# Nanobody mutations at the interface with a YdhG-like protein

The target is a YdhG-like domain-containing protein from the Terrabacteria group.

Target sequence: MHVFEEYISKIGNPELKQRTQDILQWVEDTFPQLEPRIAWNQPMFTDHGTFIIGFSVAKHHISVAPEAKGINQFSADIVQAGYDHGKNLFRMKESLPVDYPLLKKIIEFNIEDKADCSTFWRK

Starting nanobody, numbered sequentially along the chain: QVQLVESGGGMVQPGGSLRLSCAASGFPFRYYHMSWVRRAPGKGPEWVSVITAFSGRTSYADSVEGRFTISRDNAKNTLYLQMNSLKPEDTALYYCARGPGRPRLERLYWGQGTQVTVSS

Predicted starting complex, target first:
């Protein structure tokens, strides 16, 4: 958790600050095999050197970056949760709850799908 | 503290079978991909097999596919390798390892190993 402290301290919106702290702690607790790190000034998690999931905080939402394959695999679930998505990320608006079961599915999928991945990103 | 303890090695004739076990402790076993790696006399380490954490998908090195079967019991924190149709070239020190093992062996956490010797 301490690797994210500086990032979290800079979040101005108190509700998103607490929410971000809760999400990042939840990932660490639920997936102890993942390595937490800051890259490109954003919190993320890797497994054996490959990117699994990243987060960024905007003014009114938290963006979740699971790579395009993660978006495509779970696009129906993302929409069902009420979240907007683009090609490479989806947005959890402040007004909507965090869908932890969805985050768990996405992270598990990426861990499994990228078990043999030799590069930081999917090719 | 993370511990991986292999057992079940021994001497066996060509064509024989052995079952290796690996008792894991000190980490949440069910969350980790687990692998077998071997080191033959005078050679560097060779990845043998992996079983993934959540779906239990398996992969094998070409040299052992069809003869070896990796499995896990998450309730017992135990990894297994069933080795059938053993050949002299399977003689090696076999290691249980935490991690996928491909593409990089250096990211693995290794056990102590158990010796398998295939000789007439």

Every structure and outcome described here is a model's prediction, and none is an experimental measurement.

## CDR2 and the helix bearing target Glu112

The first variant has tyrosine in place of the binder's Phe54, which lies against target Phe31, Glu108, Ile111 and Glu112 and hydrogen-bonds to Glu112 through its backbone. When this mutation enters the binder, predicted affinity holds, and the starting design is retained. Tyrosine keeps those contacts and adds a hydrogen bond to target Gln33, which may only repay the cost of removing water from its hydroxyl.

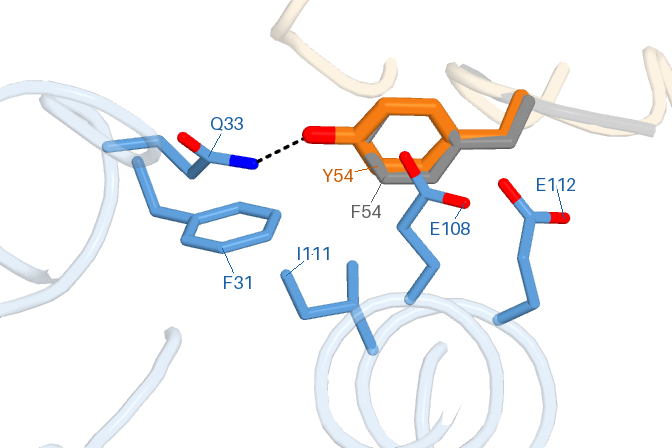
Tyrosine (orange) in place of Phe54 (gray), with target Phe31, Gln33, Glu108, Ile111 and Glu112 (blue). These views use one predicted model apiece and draw its polar contacts as dashes; the description keeps to bonds found in a majority of the models.

## CDR3, CDR1 and the target loops

The next mutation is alanine in place of Pro103, a CDR3 residue that rests on target Ser118. It counts as a gain for predicted binding, and the variant becomes the best design so far. Alanine still touches Ser118, while binder Thr52 now packs against target Glu112 and binder Pro100 against target Ala115. Removing the proline ring may let the loop, and the binder with it, settle more closely.

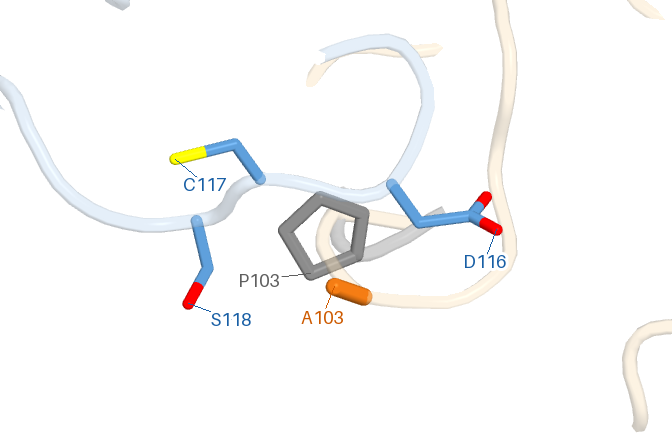
Alanine in place of Pro103, with target Asp116, Cys117 and Ser118.

In CDR1, glutamine is tried in place of Tyr32, which leans on target Gln33. The mutation renders the binder far weaker in the prediction and is dropped. No reliable pose emerges, so new contacts cannot be assigned. The aromatic ring may supply a packing surface, or support for CDR1, that a flexible amide cannot.

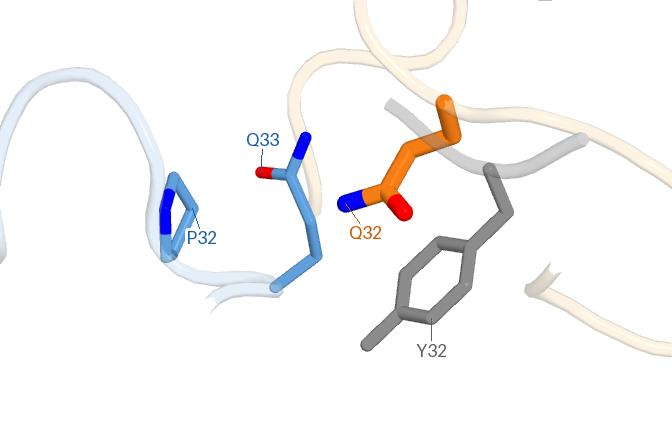
Glutamine in place of Tyr32, with target Pro32 and Gln33.

Lysine in place of Arg104 changes a CDR3 residue that hydrogen-bonds to the backbone of target Ser118. Modelled with the target, this variant seems no different as a binder, and arginine stays. Lysine loses the bond and only grazes target His48 and Ser118, which suggests that the bond contributes little.

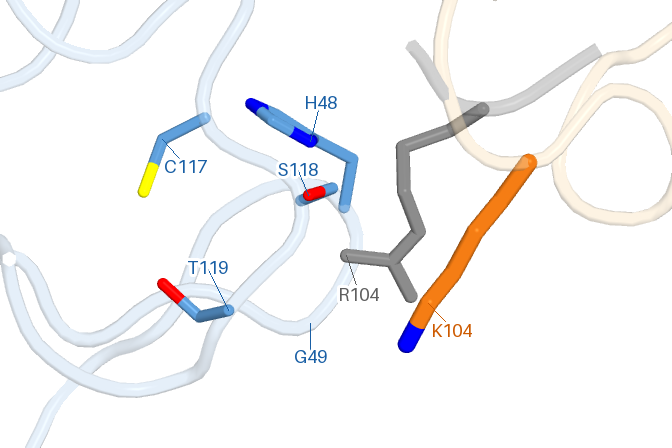
Lysine in place of Arg104, with target His48, Gly49 and Ser118.

## Around target Glu112 and His48

Valine in place of Ala53 enlarges a CDR2 residue that at this stage makes only faint contact with target Glu112. With valine in the binder, predicted affinity rises, and Val53 joins Ala103 in the best design so far. The backbone of Val53 hydrogen-bonds to Glu112, although binder His33 and Thr52 stop packing against that glutamate. Since the bond involves the main chain, the branched side chain probably helps indirectly, perhaps by steadying the loop.

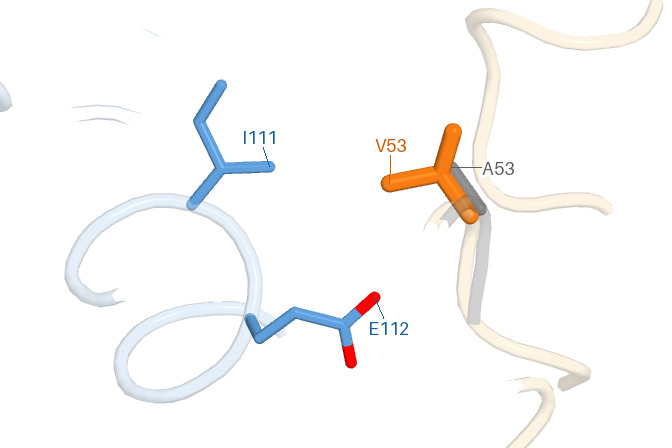
Valine in place of Ala53, with target Ile111 and Glu112.

The following variant carries serine in place of Arg107, a CDR3 residue lying against target His48 and Gly49. The mutation is neutral for predicted binding and is not kept. Serine makes no lasting contact with the target, so the arginine's packing appears dispensable.

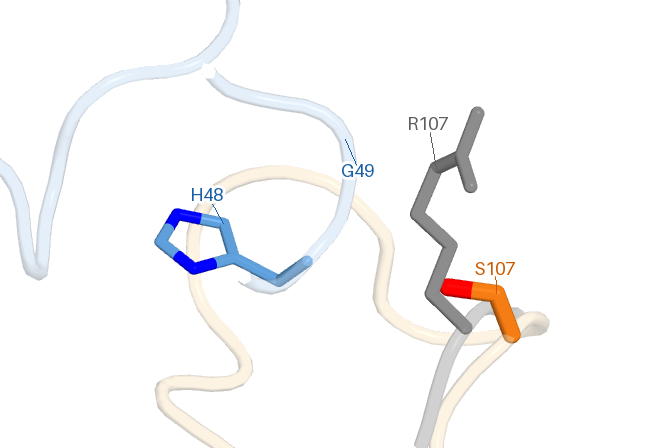
Serine in place of Arg107, with target His48 and Gly49.

## CDR2 along target Glu108 to Asp116

Two CDR2 mutations come together: tyrosine in place of Thr52 and leucine in place of Phe54. Thr52 hydrogen-bonds to target Glu112, and Phe54 covers target Phe31, Glu108, Ile111 and Glu112. The pair leaves the binder with much lower computed affinity, and neither mutation is carried forward.

Tyr52 lies across target Glu112, Ala115 and Asp116, bonding to Asp116 instead of Glu112, and binder Arg57 gains a salt bridge with Glu112. However, Leu54 reaches only Glu108 and Ile111, binder His33 loses its hold on Ile111, and the backbone bonds from binder positions 54 and 55 to Glu112 disappear. The added contacts seem not to repay this disruption, though the two mutations' effects cannot be separated.

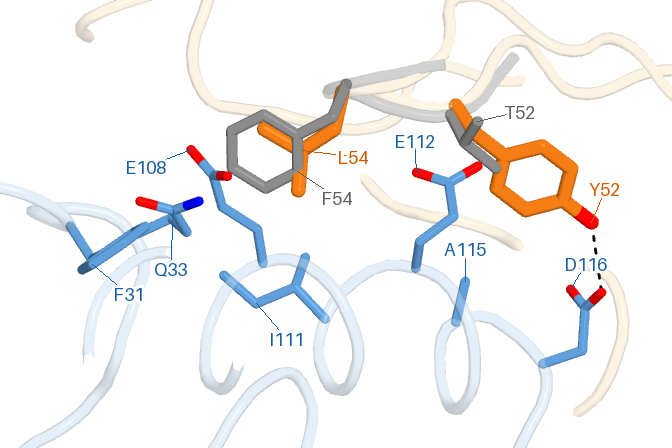
Tyrosine in place of Thr52 and leucine in place of Phe54, with target Phe31, Glu108, Ile111, Glu112, Ala115 and Asp116.

Phenylalanine is next tried in place of binder Arg57, which hydrogen-bonds to the backbone of target Glu112 and forms a salt bridge with target Asp116. In the modelled complex, the variant appears to be a far weaker binder, and it is set aside. Its placement on the target is uncertain. A likely cause is that a phenyl ring offers neither charge nor a hydrogen-bond donor to this acidic patch.

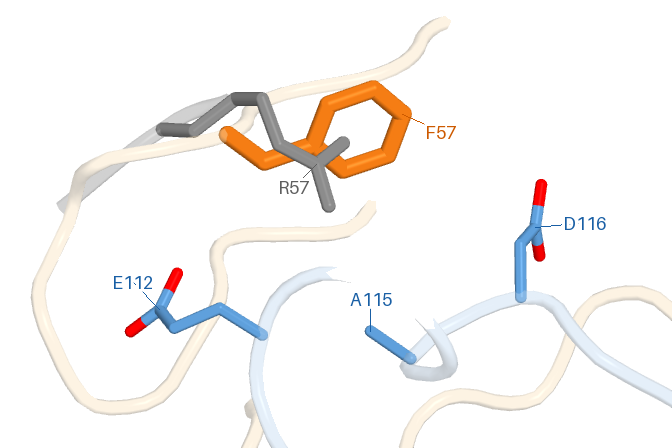
Phenylalanine in place of Arg57, with target Glu112, Ala115 and Asp116.

## The loops at target His48 and Gln33

Glycine in place of binder Arg107 removes the side chain that meets target His48 and Gly49. When glycine is introduced, expected affinity stays about level, and the best design so far is unchanged. Glycine has no stable target contact, and binder Pro28 no longer rests on target Pro32. As with serine, the result suggests that position 107 carries little of the interface.

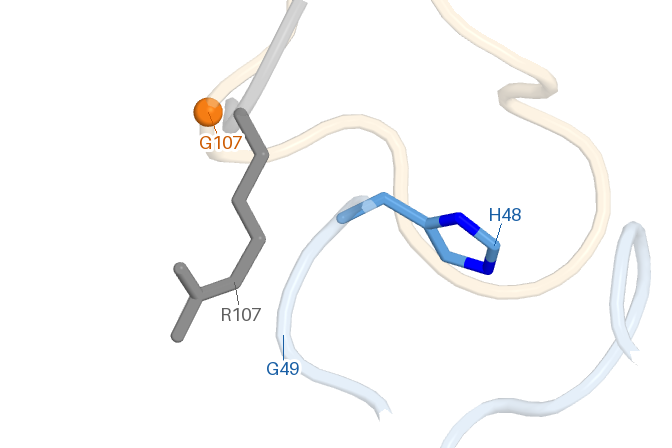
Glycine in place of Arg107, with target His48 and Gly49.

Another variant has leucine in place of binder Tyr32, which here touches target Gln33 and hydrogen-bonds to the backbone of target Pro32. This amounts to a large loss for predicted binding, so tyrosine remains. The model finds no dependable arrangement for the complex. Since both polar glutamine and hydrophobic leucine fall short, the position probably needs tyrosine's ring, its hydroxyl or both.

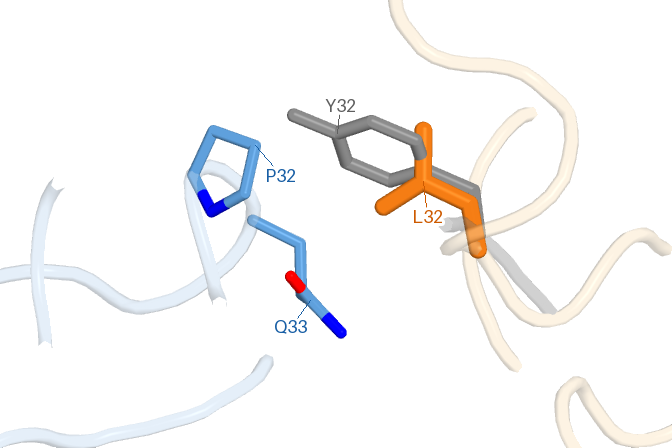
Leucine in place of Tyr32, with target Pro32 and Gln33.

## The acidic patch of target Glu112 and Asp116

Methionine in place of Phe54 is combined with serine in place of Arg57. In the binder, Phe54 contacts target Phe31, Glu108, Ile111 and Glu112, while Arg57 links the Glu112 backbone to target Asp116. Together the mutations make predicted binding far weaker, and both are discarded. No trustworthy pose is obtained. The loss could stem from the missing ring, the missing charge or both.

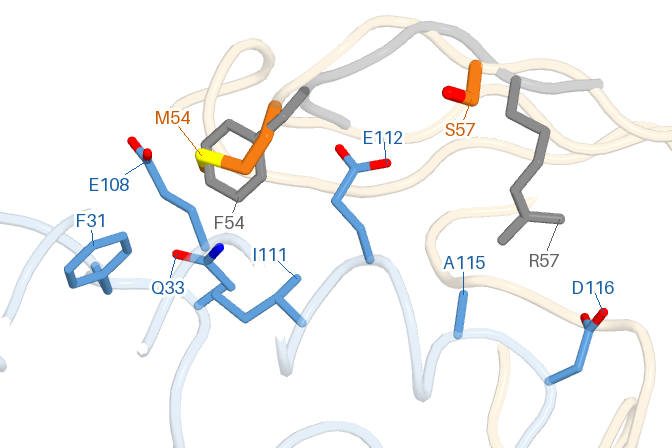
Methionine in place of Phe54 and serine in place of Arg57, with target Phe31, Glu108, Ile111, Glu112 and Asp116.

Valine in place of binder Arg57 alters the same link to target Glu112 and Asp116, this time as a single mutation. Modelled against the target, the variant seems to bind much more weakly and is not adopted. The binder again cannot be placed with confidence. Valine is short and nonpolar, and presumably replaces neither of arginine's polar interactions.

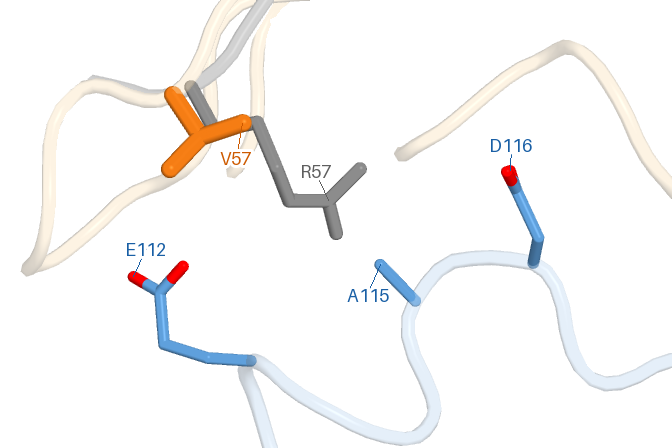
Valine in place of Arg57, with target Glu112, Ala115 and Asp116.

Lysine in place of binder Arg57 presents a different positive group to target Asp116 and the Glu112 backbone. With lysine installed, predicted affinity falls, though less steeply than with phenylalanine or valine, and arginine is retained. Lysine forms no persistent target contact, binder Val53 loses its backbone bond to Glu112, and binder Pro28 leaves target Pro32. Charge alone therefore seems insufficient. Arginine's longer reach and several hydrogen-bond donors may be what allow it to engage both partners.

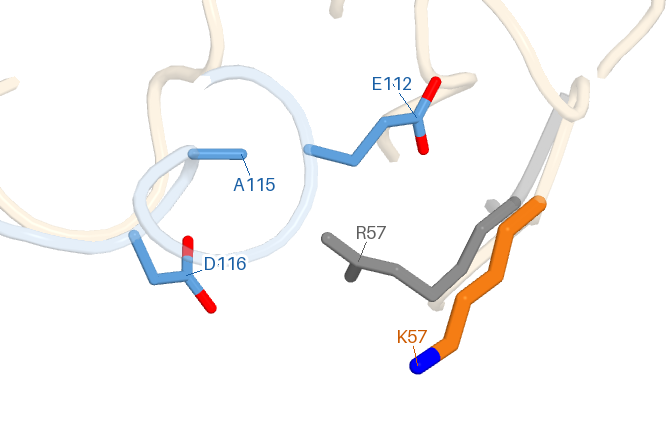
Lysine in place of Arg57, with target Glu112, Ala115 and Asp116.

## The tip of CDR2 and the CDR3 loop

Alanine in place of Val53 restores a starting residue, alongside proline in place of Glu106 in CDR3. Binder Val53 bonds to target Glu112 through its backbone, whereas Glu106 has no regular target contact. The combination is a major setback for predicted binding and is rejected.

Ala53 keeps the backbone bond, Pro106 stays out of steady contact, and binder Tyr31 stops packing against target Pro32. These small changes do not explain so large a drop. The earlier gain from valine suggests that its removal contributes, and proline may also distort CDR3, but it is not tested alone.

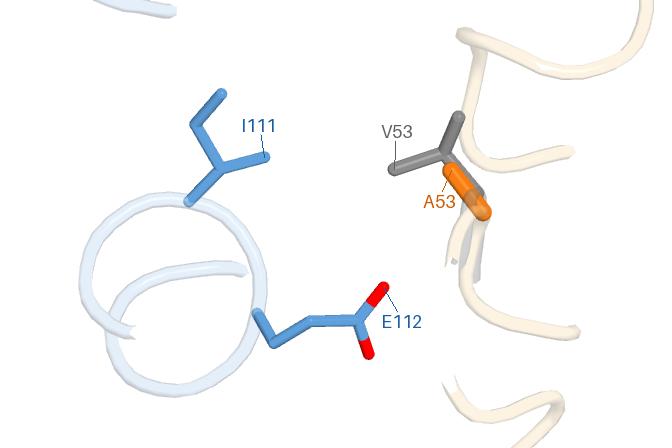
Alanine in place of Val53, with target Ile111 and Glu112.

Aspartate in place of Ser55 is paired with leucine in place of Pro100. Binder Ser55 hydrogen-bonds to target Glu112 through both backbone and side chain, and binder Pro100 sits against target His48 and Ala115. The pair renders the binder much less potent in the model, and neither mutation is kept. With no credible pose, the cause is uncertain: aspartate may repel Glu112, and leucine may change the shape or fit of CDR3.

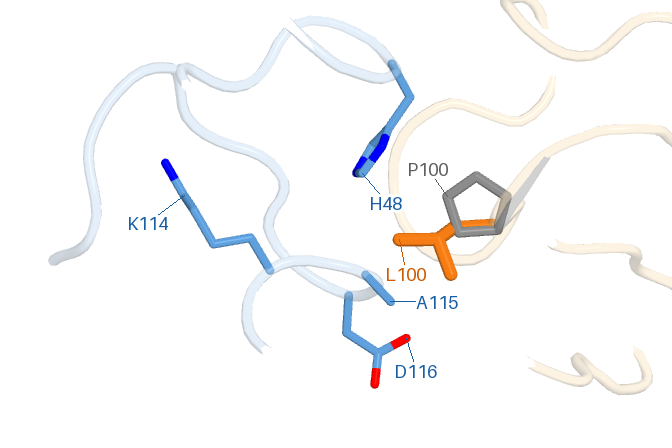
Leucine in place of Pro100, with the variant laid onto the earlier design's pose beside target His48, Lys114, Ala115 and Asp116.

Tyrosine in place of Phe54 is paired with tyrosine in place of Ser55. Both original binder residues hydrogen-bond to target Glu112, and Phe54 also contacts target Phe31, Glu108 and Ile111. Modelled in the complex, this variant appears to be a far stronger binder, and it becomes the best design so far.

Tyr54 preserves the ring contacts and adds a hydrogen bond to target Gln33. Tyr55 trades serine's side-chain bond for packing against Glu112, and both backbone bonds survive, while binder Pro28 loses contact with target Pro32. Tyr54 alone is neutral in the starting design, so the gain may come from the broader surface of Tyr55 or from the two rings acting together. No variant isolates Tyr55.

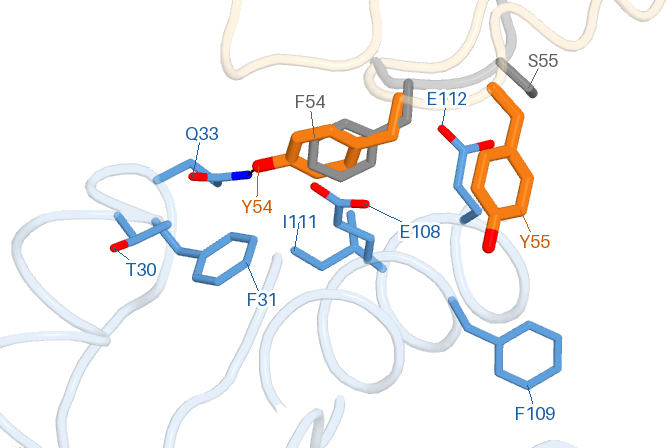
Tyrosines in place of Phe54 and Ser55, with target Phe31, Gln33, Glu108, Phe109, Ile111 and Glu112.

## The whole interface

This last variant is the best overall, carrying Val53, Tyr54, Tyr55 and Ala103. It is predicted to bind far better than the starting design, and its interface is modelled with confidence.

Final sequence: QVQLVESGGGMVQPGGSLRLSCAASGFPFRYYHMSWVRRAPGKGPEWVSVITVYYGRTSYADSVEGRFTISRDNAKNTLYLQMNSLKPEDTALYYCARGPGRARLERLYWGQGTQVTVSS

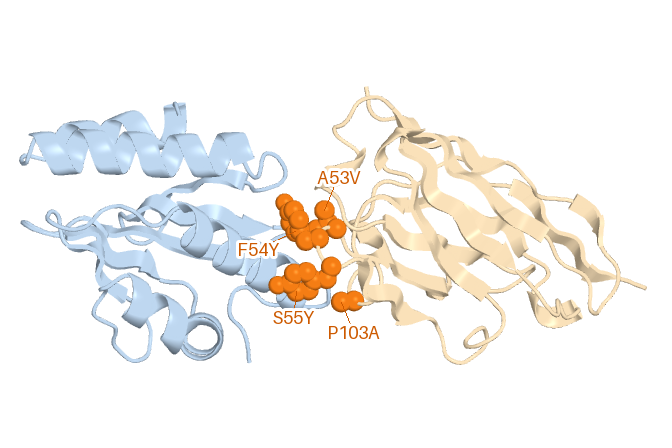
The final complex, with the target in pale blue, the binder in pale orange and side chains that differ from the start as orange spheres.

The predictions favor a binder whose CDR2 surrounds target Glu112, with hydrogen bonds from Thr52, Arg57 and the backbone of positions 53 to 55. They prefer valine to alanine at 53, and favor tyrosines together at 54 and 55, with the ring at 54 lying between target Phe31 and the Glu108 to Glu112 helix. At binder position 57, arginine outperforms every replacement tried, including lysine.

Outside CDR2, they favor binder Tyr32 against target Gln33 and alanine over proline at 103. The best design also retains binder Tyr31 on target Pro32 and Gln33, binder His33 on target Ile111 and Ala115, and binder Pro100 on target His48 and Ala115, although none of these is varied alone. Binder position 104 tolerates lysine, and 107 tolerates serine or glycine, without gain.

The predictions argue most clearly against replacing binder Tyr32 or Arg57. They also disfavor variants with tyrosine at 52, leucine or methionine at 54, aspartate at 55, leucine at 100 or proline at 106, but each of these cautions rests on a paired mutation.